A minibinder against a Chloroflexota response regulator

The target was a response regulator from a Chloroflexota bacterium, or possibly one domain of it: MTTLLYVEDHPPARLLMQAIIAELTDCELITAESGAAARALLTQHTPDLYIIDLDLPDTDGLALAAALTQTHAAPVILVSAYAEAIQTDQFTHSDYVYLAKPLDPDDVAAAVRRALARH

The starting binder was a helical protein of 92 residues: MKDKEKKAEFFFDKLKEFLKFIEEFNKENGPYKYKKKKKEKKEFISNMRLLLKLIRRFKEKANKEYDKQILERFEKLEKEFEEVLQEFEKKQ

Co-folded model of the target and the binder:
Amino acid sequence: MTTLLYVEDHPPARLLMQAIIAELTDCELITAESGAAARALLTQHTPDLYIIDLDLPDTDGLALAAALTQTHAAPVILVSAYAEAIQTDQFTHSDYVYLAKPLDPDDVAAAVRRALARH
Amino acid sequence: MKDKEKKAEFFFDKLKEFLKFIEEFNKENGPYKYKKKKKEKKEFISNMRLLLKLIRRFKEKANKEYDKQILERFEKLEKEFEEVLQEFEKKQ
């Protein structure tokens, strides 16, 4: 069973992702409301894929991605509310998949499949 | 027993949780007190439209794969989402 970790502080956004993953994939989704919660979950879970919102209340989403992958290596999808969150350096690093809000369900499912297929 | 039925039930439960969250958000002293409620209202509307898209996709698929009872539950939920979305947009 493939397990995804979604880090997002906004409760309705977490519920939307849960609905998308349940309907369009065979993956299990665990969610965290903050970077600290995400790090705590890694003591009990080994996600196969991280989905990380760039705007978190306690940390930078890019910094969190680096920290989580150092603890347990897995592919990363970054989520942003605006195209402006896309930095030139982010695009020159092809290791991450990128999604823009609002999260279209088909785009999410395709990004998940693409990220898992690379590793 | 069926993996498809378990997924449908989980999907249904998440949609109901979303509606309950919206009802609580509309209360002046609900459990969710966000600093920028008007910005979050726009995000809720967008998310509701996306969830309606998922419900309609499920119904289209369900005509061939699920029993009538499951389909009727989602038809009721779809209508509830549409009514809440209409009310939510009218208040602004």
């Amino acid at each position: 069973m493939t397990t995804l970790l979604y880090v997002e502080d906004h409760p309705p956004a977490r519920l939307l992702m849960q609905a998308i993953i349940a309907e369009l994939t065979d993956c299990e989704l665990i969610t965290a409301e903050s970077g600290a919660a995400a790090r705590a979950l890694l003591t009990q879970h080994t996600p196969d894929l991280y989905i990380i919102d760039l705007d978190l209340p306690d940390t930078d989403g890019l910094a969190l991605a680096a920290a989580l992958t150092q603890t347990h290596a897995a592919p990363v999808i970054l989520v942003s509310a605006y195209a402006e969150a896309i930095q030139t350096d982010q695009f020159t690093h092809s290791d991450y998949v990128y999604l823009a809000k609002p999260l279209d369900p088909d785009d999410v499912a395709a990004a998940v499949r693409r990220a898992l297929a690379r590793h | 027993m069926k993996d498809k039925e378990k997924k449908a039930e989980f999907f249904f439960d998440k949609l109901k949780e979303f509606l309950k969250f919206i009802e609580e958000f509309n209360k002046e002293n609900g459990p969710y007190k966000y600093k920028k409620k008007k910005k979050e209202k726009k995000e809720f509307i967008s998310n509701m439209r996306l969830l309606l898209k998922l419900i309609r996709r499920f119904k289209e698929k369900a005509n061939k794969e699920y029993d009538k009872q499951i389909l009727e539950r989602f038809e009721k939920l779809e209508k509830e989402f549409e009514e809440v979305l209409q009310e939510f947009e009218k208040k602004q």

The site ran along a target helix, from Pro11 and Pro12 past Leu15, Leu16 and Ala19 to Glu23 and Leu24, and included the flanking loops and the stretch from Lys101 to Asp106. The binder met it with its first and third helices. All structures and outcomes here were predicted by computation, and none was measured. Each mutant carried several swaps in the binder and was compared with the parent sequence, the best design up to that point.

The first mutant, F10W/K14H, changed two first-helix residues that lay against target Ala22 and Gln18, respectively. It was computed to be unfavorable. No reliable bound structure emerged, so contacts could not explain the result.

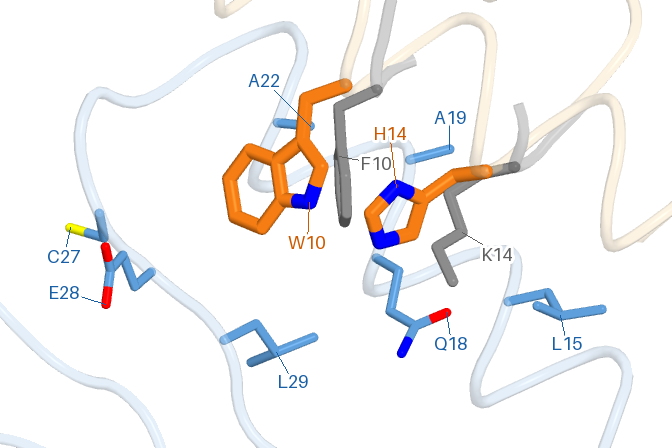
F10W/K14H near target Gln18 and Ala22, with old side chains in gray, new ones in orange and target residues in blue. Here and below, any dashes link polar atoms that lie close in one sampled model; some don't hold up in repeat predictions, and the text doesn't count them.

In F18I/F58N, the binder gave up one ring on target Pro12 and Leu15 and another on target Glu23. The pair was predicted to diminish binding. Ile18 reached only Leu15, while Asn58 hydrogen-bonded to Glu23. The new bond may not have repaid the lost packing.

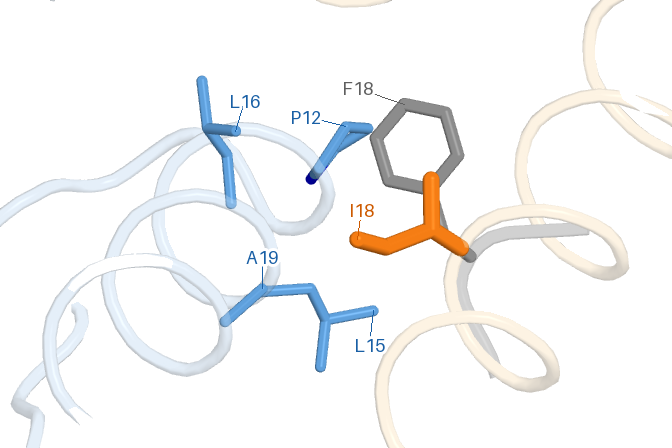
F18I beside target Pro12, Leu15 and Leu16.

F21L/E43Q/F44S replaced two rings that together covered target His10, Pro11 and Pro12, and a glutamate paired with target Lys101. Predicted binding diminished sharply. The binder could not be placed with confidence, perhaps because this end of the interface lost both packing and a charge pair.

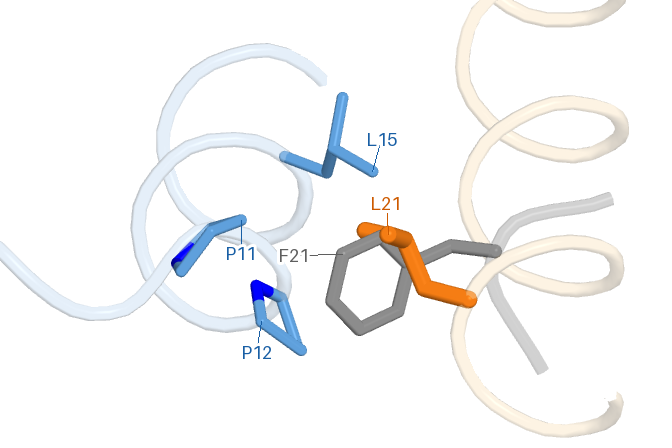
F21L beside target Pro11, Pro12 and Leu15.

F11Y/F18Q altered binder Phe11, which rested on target Ala19 and Glu23, and Phe18, on target Pro12 and Leu15. It was computed to be highly unfavorable, and its binding geometry was uncertain. Both swaps added polar groups, which plausibly suited this largely nonpolar surface poorly.

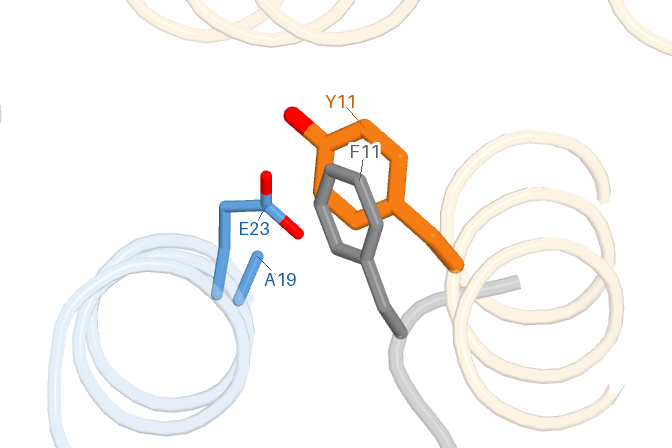
F11Y with target Ala19 and Glu23.

F21K/Y34E/F44V changed the two rings over target His10 to Pro12, along with binder Tyr34, which had no lasting contact. The swaps were predicted to diminish binding greatly, and gave no dependable structure. A charged lysine and a short valine may have been poor covers for proline, which often stacks well against aromatic rings.

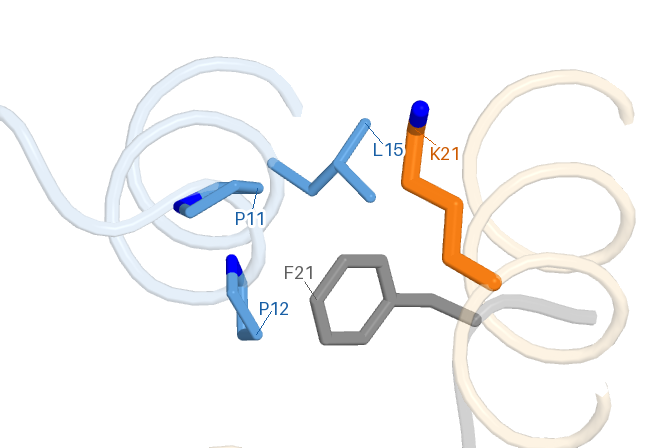
F21K near target Pro11, Pro12 and Leu15.

In K7R/K14H/S46H, the old Lys7 had hydrogen-bonded to the backbone of target Thr25 and formed a salt bridge with target Asp26. Binder Lys14 had lain on target Gln18, and Ser46 had grazed target Pro102. The combination was computed to be very unfavorable. Position 7 kept its charge, but without a trustworthy complex the cause remained open.

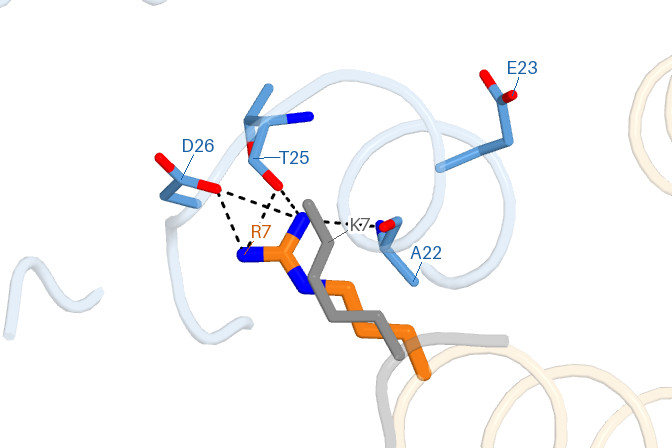
K7R beside target Thr25 and Asp26.

K7V/E43L/N47G removed the binder's partners for target Asp26 and Lys101, and an asparagine lying on target Leu16. Binding was predicted to diminish steeply, and no clear arrangement emerged. Neither salt bridge could survive these swaps, and glycine may also have loosened the third helix.

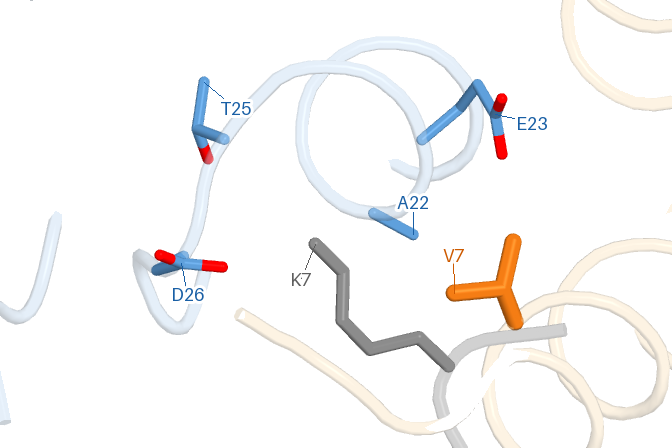
K7V, laid onto the parent's pose, near target Thr25 and Asp26.

K20Q/L50A/R57K involved binder Lys20, with no persistent contact; Leu50, against target Leu16, Pro102, Leu103 and Pro105; and Arg57, which lay on target Leu24 and paired with target Asp106. This mutant was predicted to boost binding greatly and became the parent sequence. Ala50 still met Leu16 and Pro105, Lys57 kept the salt bridge, and Gln20 stayed uninvolved. Binder Lys14 and Phe21 now reached target Leu15, and binder Lys53 reached target Pro105. A smaller residue at 50 may have let the helices settle more closely, though no swap was tested alone.

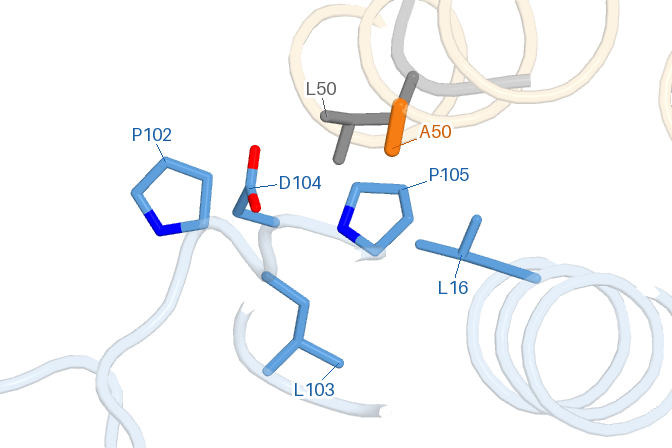
L50A among target Leu16, Pro102, Leu103 and Pro105.

E17F/K39H/F58R changed binder Glu17 on target Leu15, Lys39 at the fringe of target Asp55, and Phe58 on target Glu23. The computed effect was unfavorable. Arg58 formed a salt bridge with Glu23 and Phe17 lay on Leu15, but binder Lys14 and Phe21 lost that leucine. The new ring may have crowded out its neighbors.

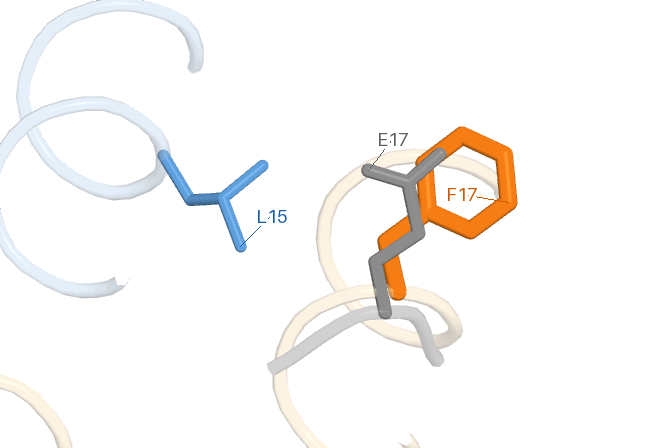
E17F against target Leu15.

N47L/L51N exchanged two binder residues a helical turn apart, both touching target Leu16. The exchange was computed to be favorable and was carried forward in the parent sequence. Leu47 spanned target Pro12, Ala13 and Leu16, whereas Asn51 only brushed the surface. Binder Glu43 gained contact with target His10, although binder Lys14 and Phe21 left target Leu15. The leucine seemed better placed at 47, where it could cover a broader nonpolar patch.

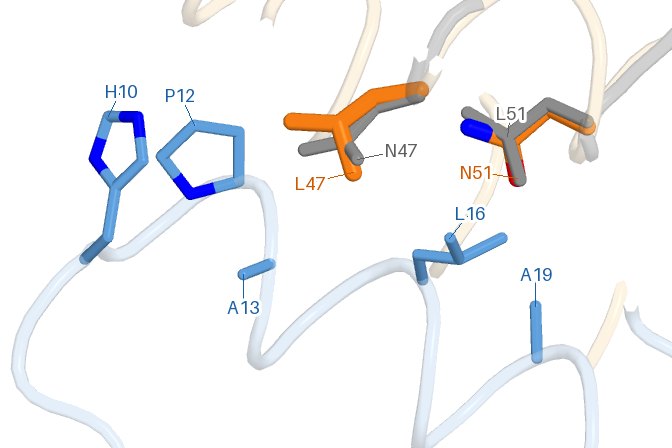
N47L/L51N with target Pro12, Ala13, Leu16 and Ala19.

L15V/F21L/F58I shortened the binder's own Leu15, which skimmed target Ala19, and replaced the rings on target Pro11, Pro12 and Glu23. It was predicted to diminish binding substantially. Leu21 and Ile58 kept those partners, but binder Lys7 lost target Thr25 and Asp26, and binder Phe11 lost Glu23. The swaps may have shifted the first helix.

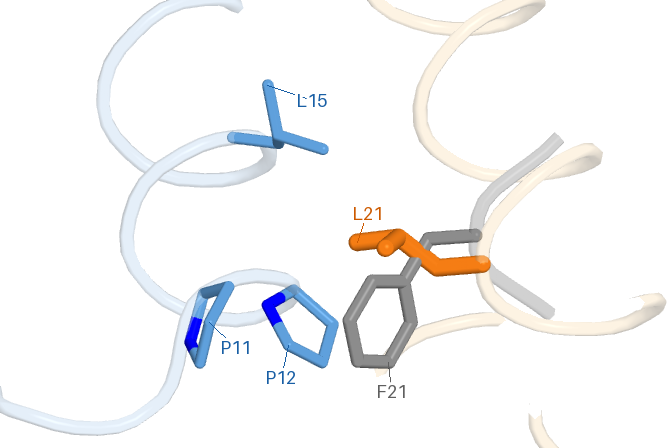
F21L alongside target Pro11, Pro12 and Leu15.

K7R/F10Q/F21L changed the lysine at target Thr25 and Asp26, the ring on target Ala22 and the ring over target Pro11 and Pro12. The set was computed to be strongly unfavorable. Arg7 hydrogen-bonded to the backbone of target Ile21, Ala22, Thr25 and Cys27 and paired with target Glu28. Leu21 stayed on the prolines, but Gln10 lost steady contact. The richer polar network apparently could not compensate for the missing rings.

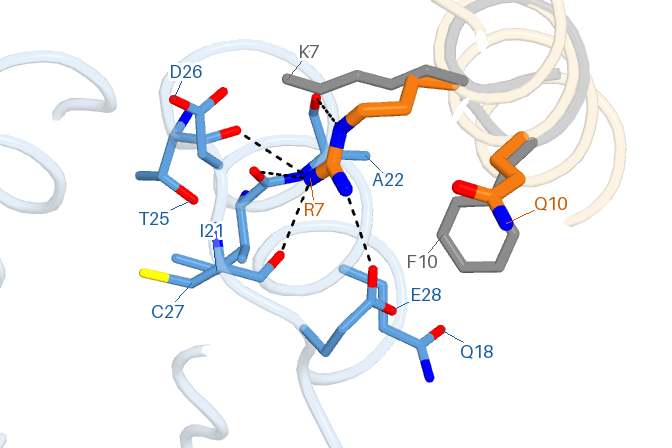
K7R/F10Q near target Ile21, Ala22 and Thr25 to Glu28.

F11A/S46D/E82N altered binder Phe11 on target Ala19 and Glu23, Ser46 at the edge of target Pro102, and Glu82 outside the interface. Predicted binding was greatly diminished. Asp46 settled against Pro102, but Ala11 retained only Ala19, while binder Leu47 and Ala50 lost target Leu16 and Pro105, respectively. Poorer packing along both helices was a likely cause.

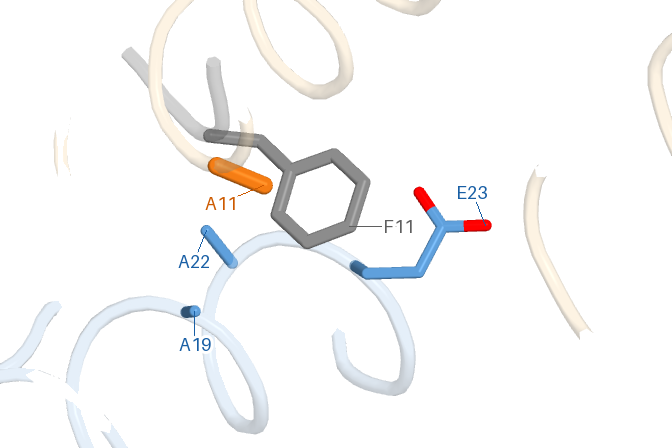
F11A with target Ala19, Ala22 and Glu23.

F10Y/E17M/F18L changed binder Phe10 on target Ala22, Glu17 on target Leu15, and Phe18 on target Pro12 and Leu15. It was computed to be very unfavorable. Each new residue kept the same partners, and binder Leu47 lost target Ala13, which hardly explained so large an effect.

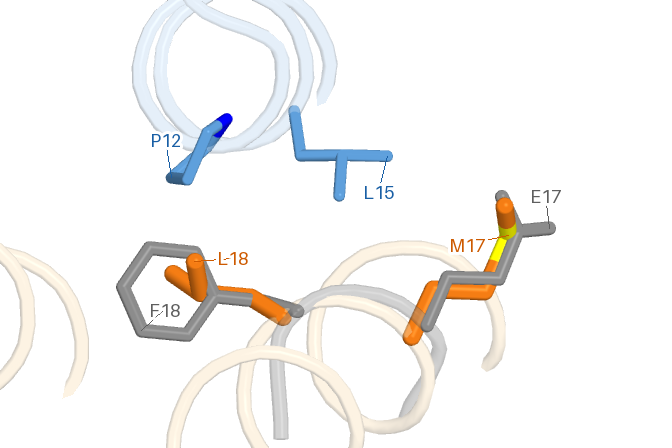
E17M/F18L beside target Pro12 and Leu15.

K7F/F18I/K57R replaced the lysines paired with target Asp26 and Asp106, and the ring on target Pro12 and Leu15. The mutant was predicted to diminish binding severely and could not be positioned reliably. Phenylalanine cannot supply the polar bonds of binder Lys7, which may have added to the cost of a smaller residue at 18.

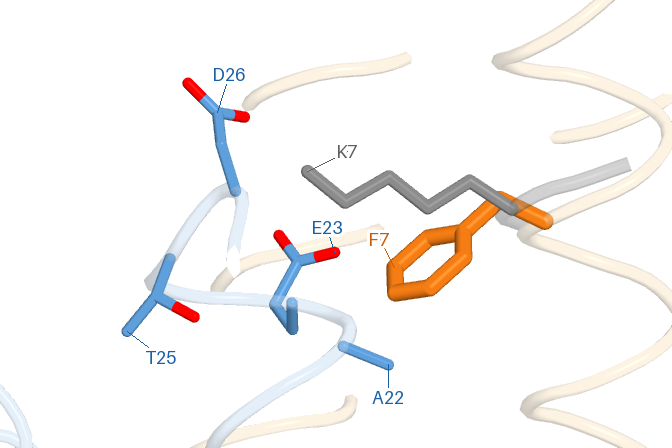
K7F, laid onto the parent's pose, near target Thr25 and Asp26.

K57R/F58V/E89L changed binder Lys57, paired with target Asp106; Phe58, on target Glu23; and Glu89, outside the interface. The computed result was highly unfavorable. Arg57 kept the salt bridge and regained target Leu24, and Val58 still met Glu23, but binder Lys53 left target Pro105. These modest differences did not reveal the cause.

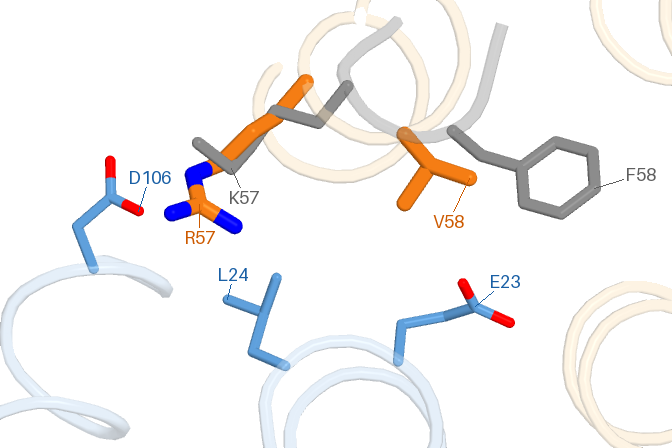
K57R/F58V with target Glu23, Leu24 and Asp106.

K7A/F11M/K53N replaced binder Lys7 at target Thr25 and Asp26, Phe11 on target Ala19 and Glu23, and Lys53, which bridged target Asp104 and Asp106 across Pro105. Binding was predicted to diminish by a wide margin. Met11 kept the ring's partners, but Ala7 and Asn53 made only glancing contact. Losing salt bridges at both acidic patches probably contributed.

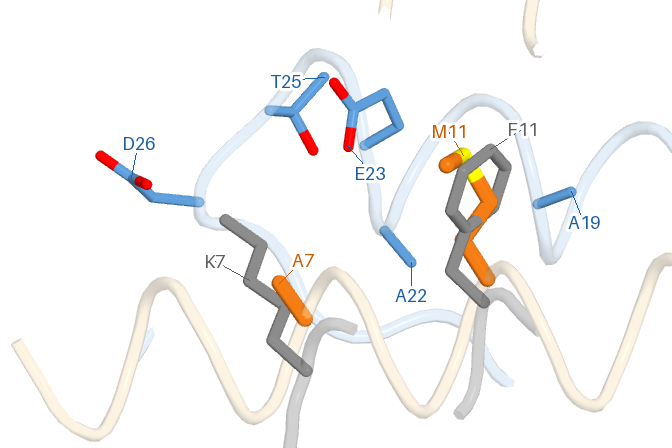
K7A/F11M near target Ala19, Glu23, Thr25 and Asp26.

The best design overall carried K20Q/N47L/L50A/L51N/R57K and was predicted, with a confidently modelled interface, to bind far better than the start: MKDKEKKAEFFFDKLKEFLQFIEEFNKENGPYKYKKKKKEKKEFISLMRANLKLIRKFKEKANKEYDKQILERFEKLEKEFEEVLQEFEKKQ

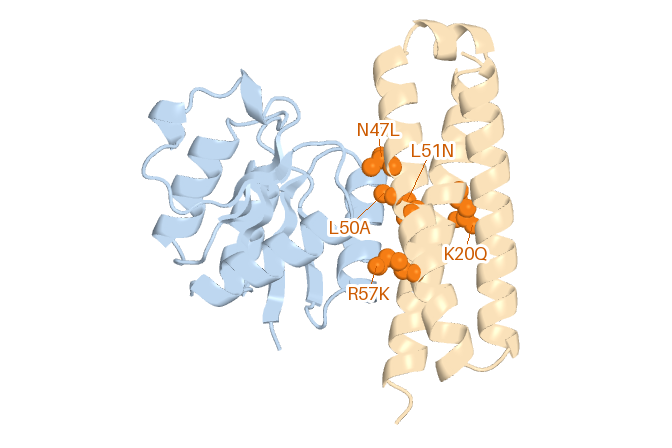
The whole final complex, with the target in pale blue, the binder in pale orange and side chains that differ from the start as orange spheres.

For this target, the predictions favored a nonpolar binding face edged with positive charge. Phenylalanines at binder positions 10, 11, 18, 21, 44 and 58 covered the target from His10 to Glu23. Around target Leu16, the preferred combination was leucine at 47, a small alanine at 50 and asparagine at 51. Lysines at 7, 53 and 57 met target Asp26, Asp104 and Asp106.

The predictions disfavored every mutant that replaced one of those phenylalanines or lysines, even with a similar side chain, although the grouped swaps left each position's share uncertain. In particular, they argued against giving up aromatic packing for extra hydrogen bonds or salt bridges.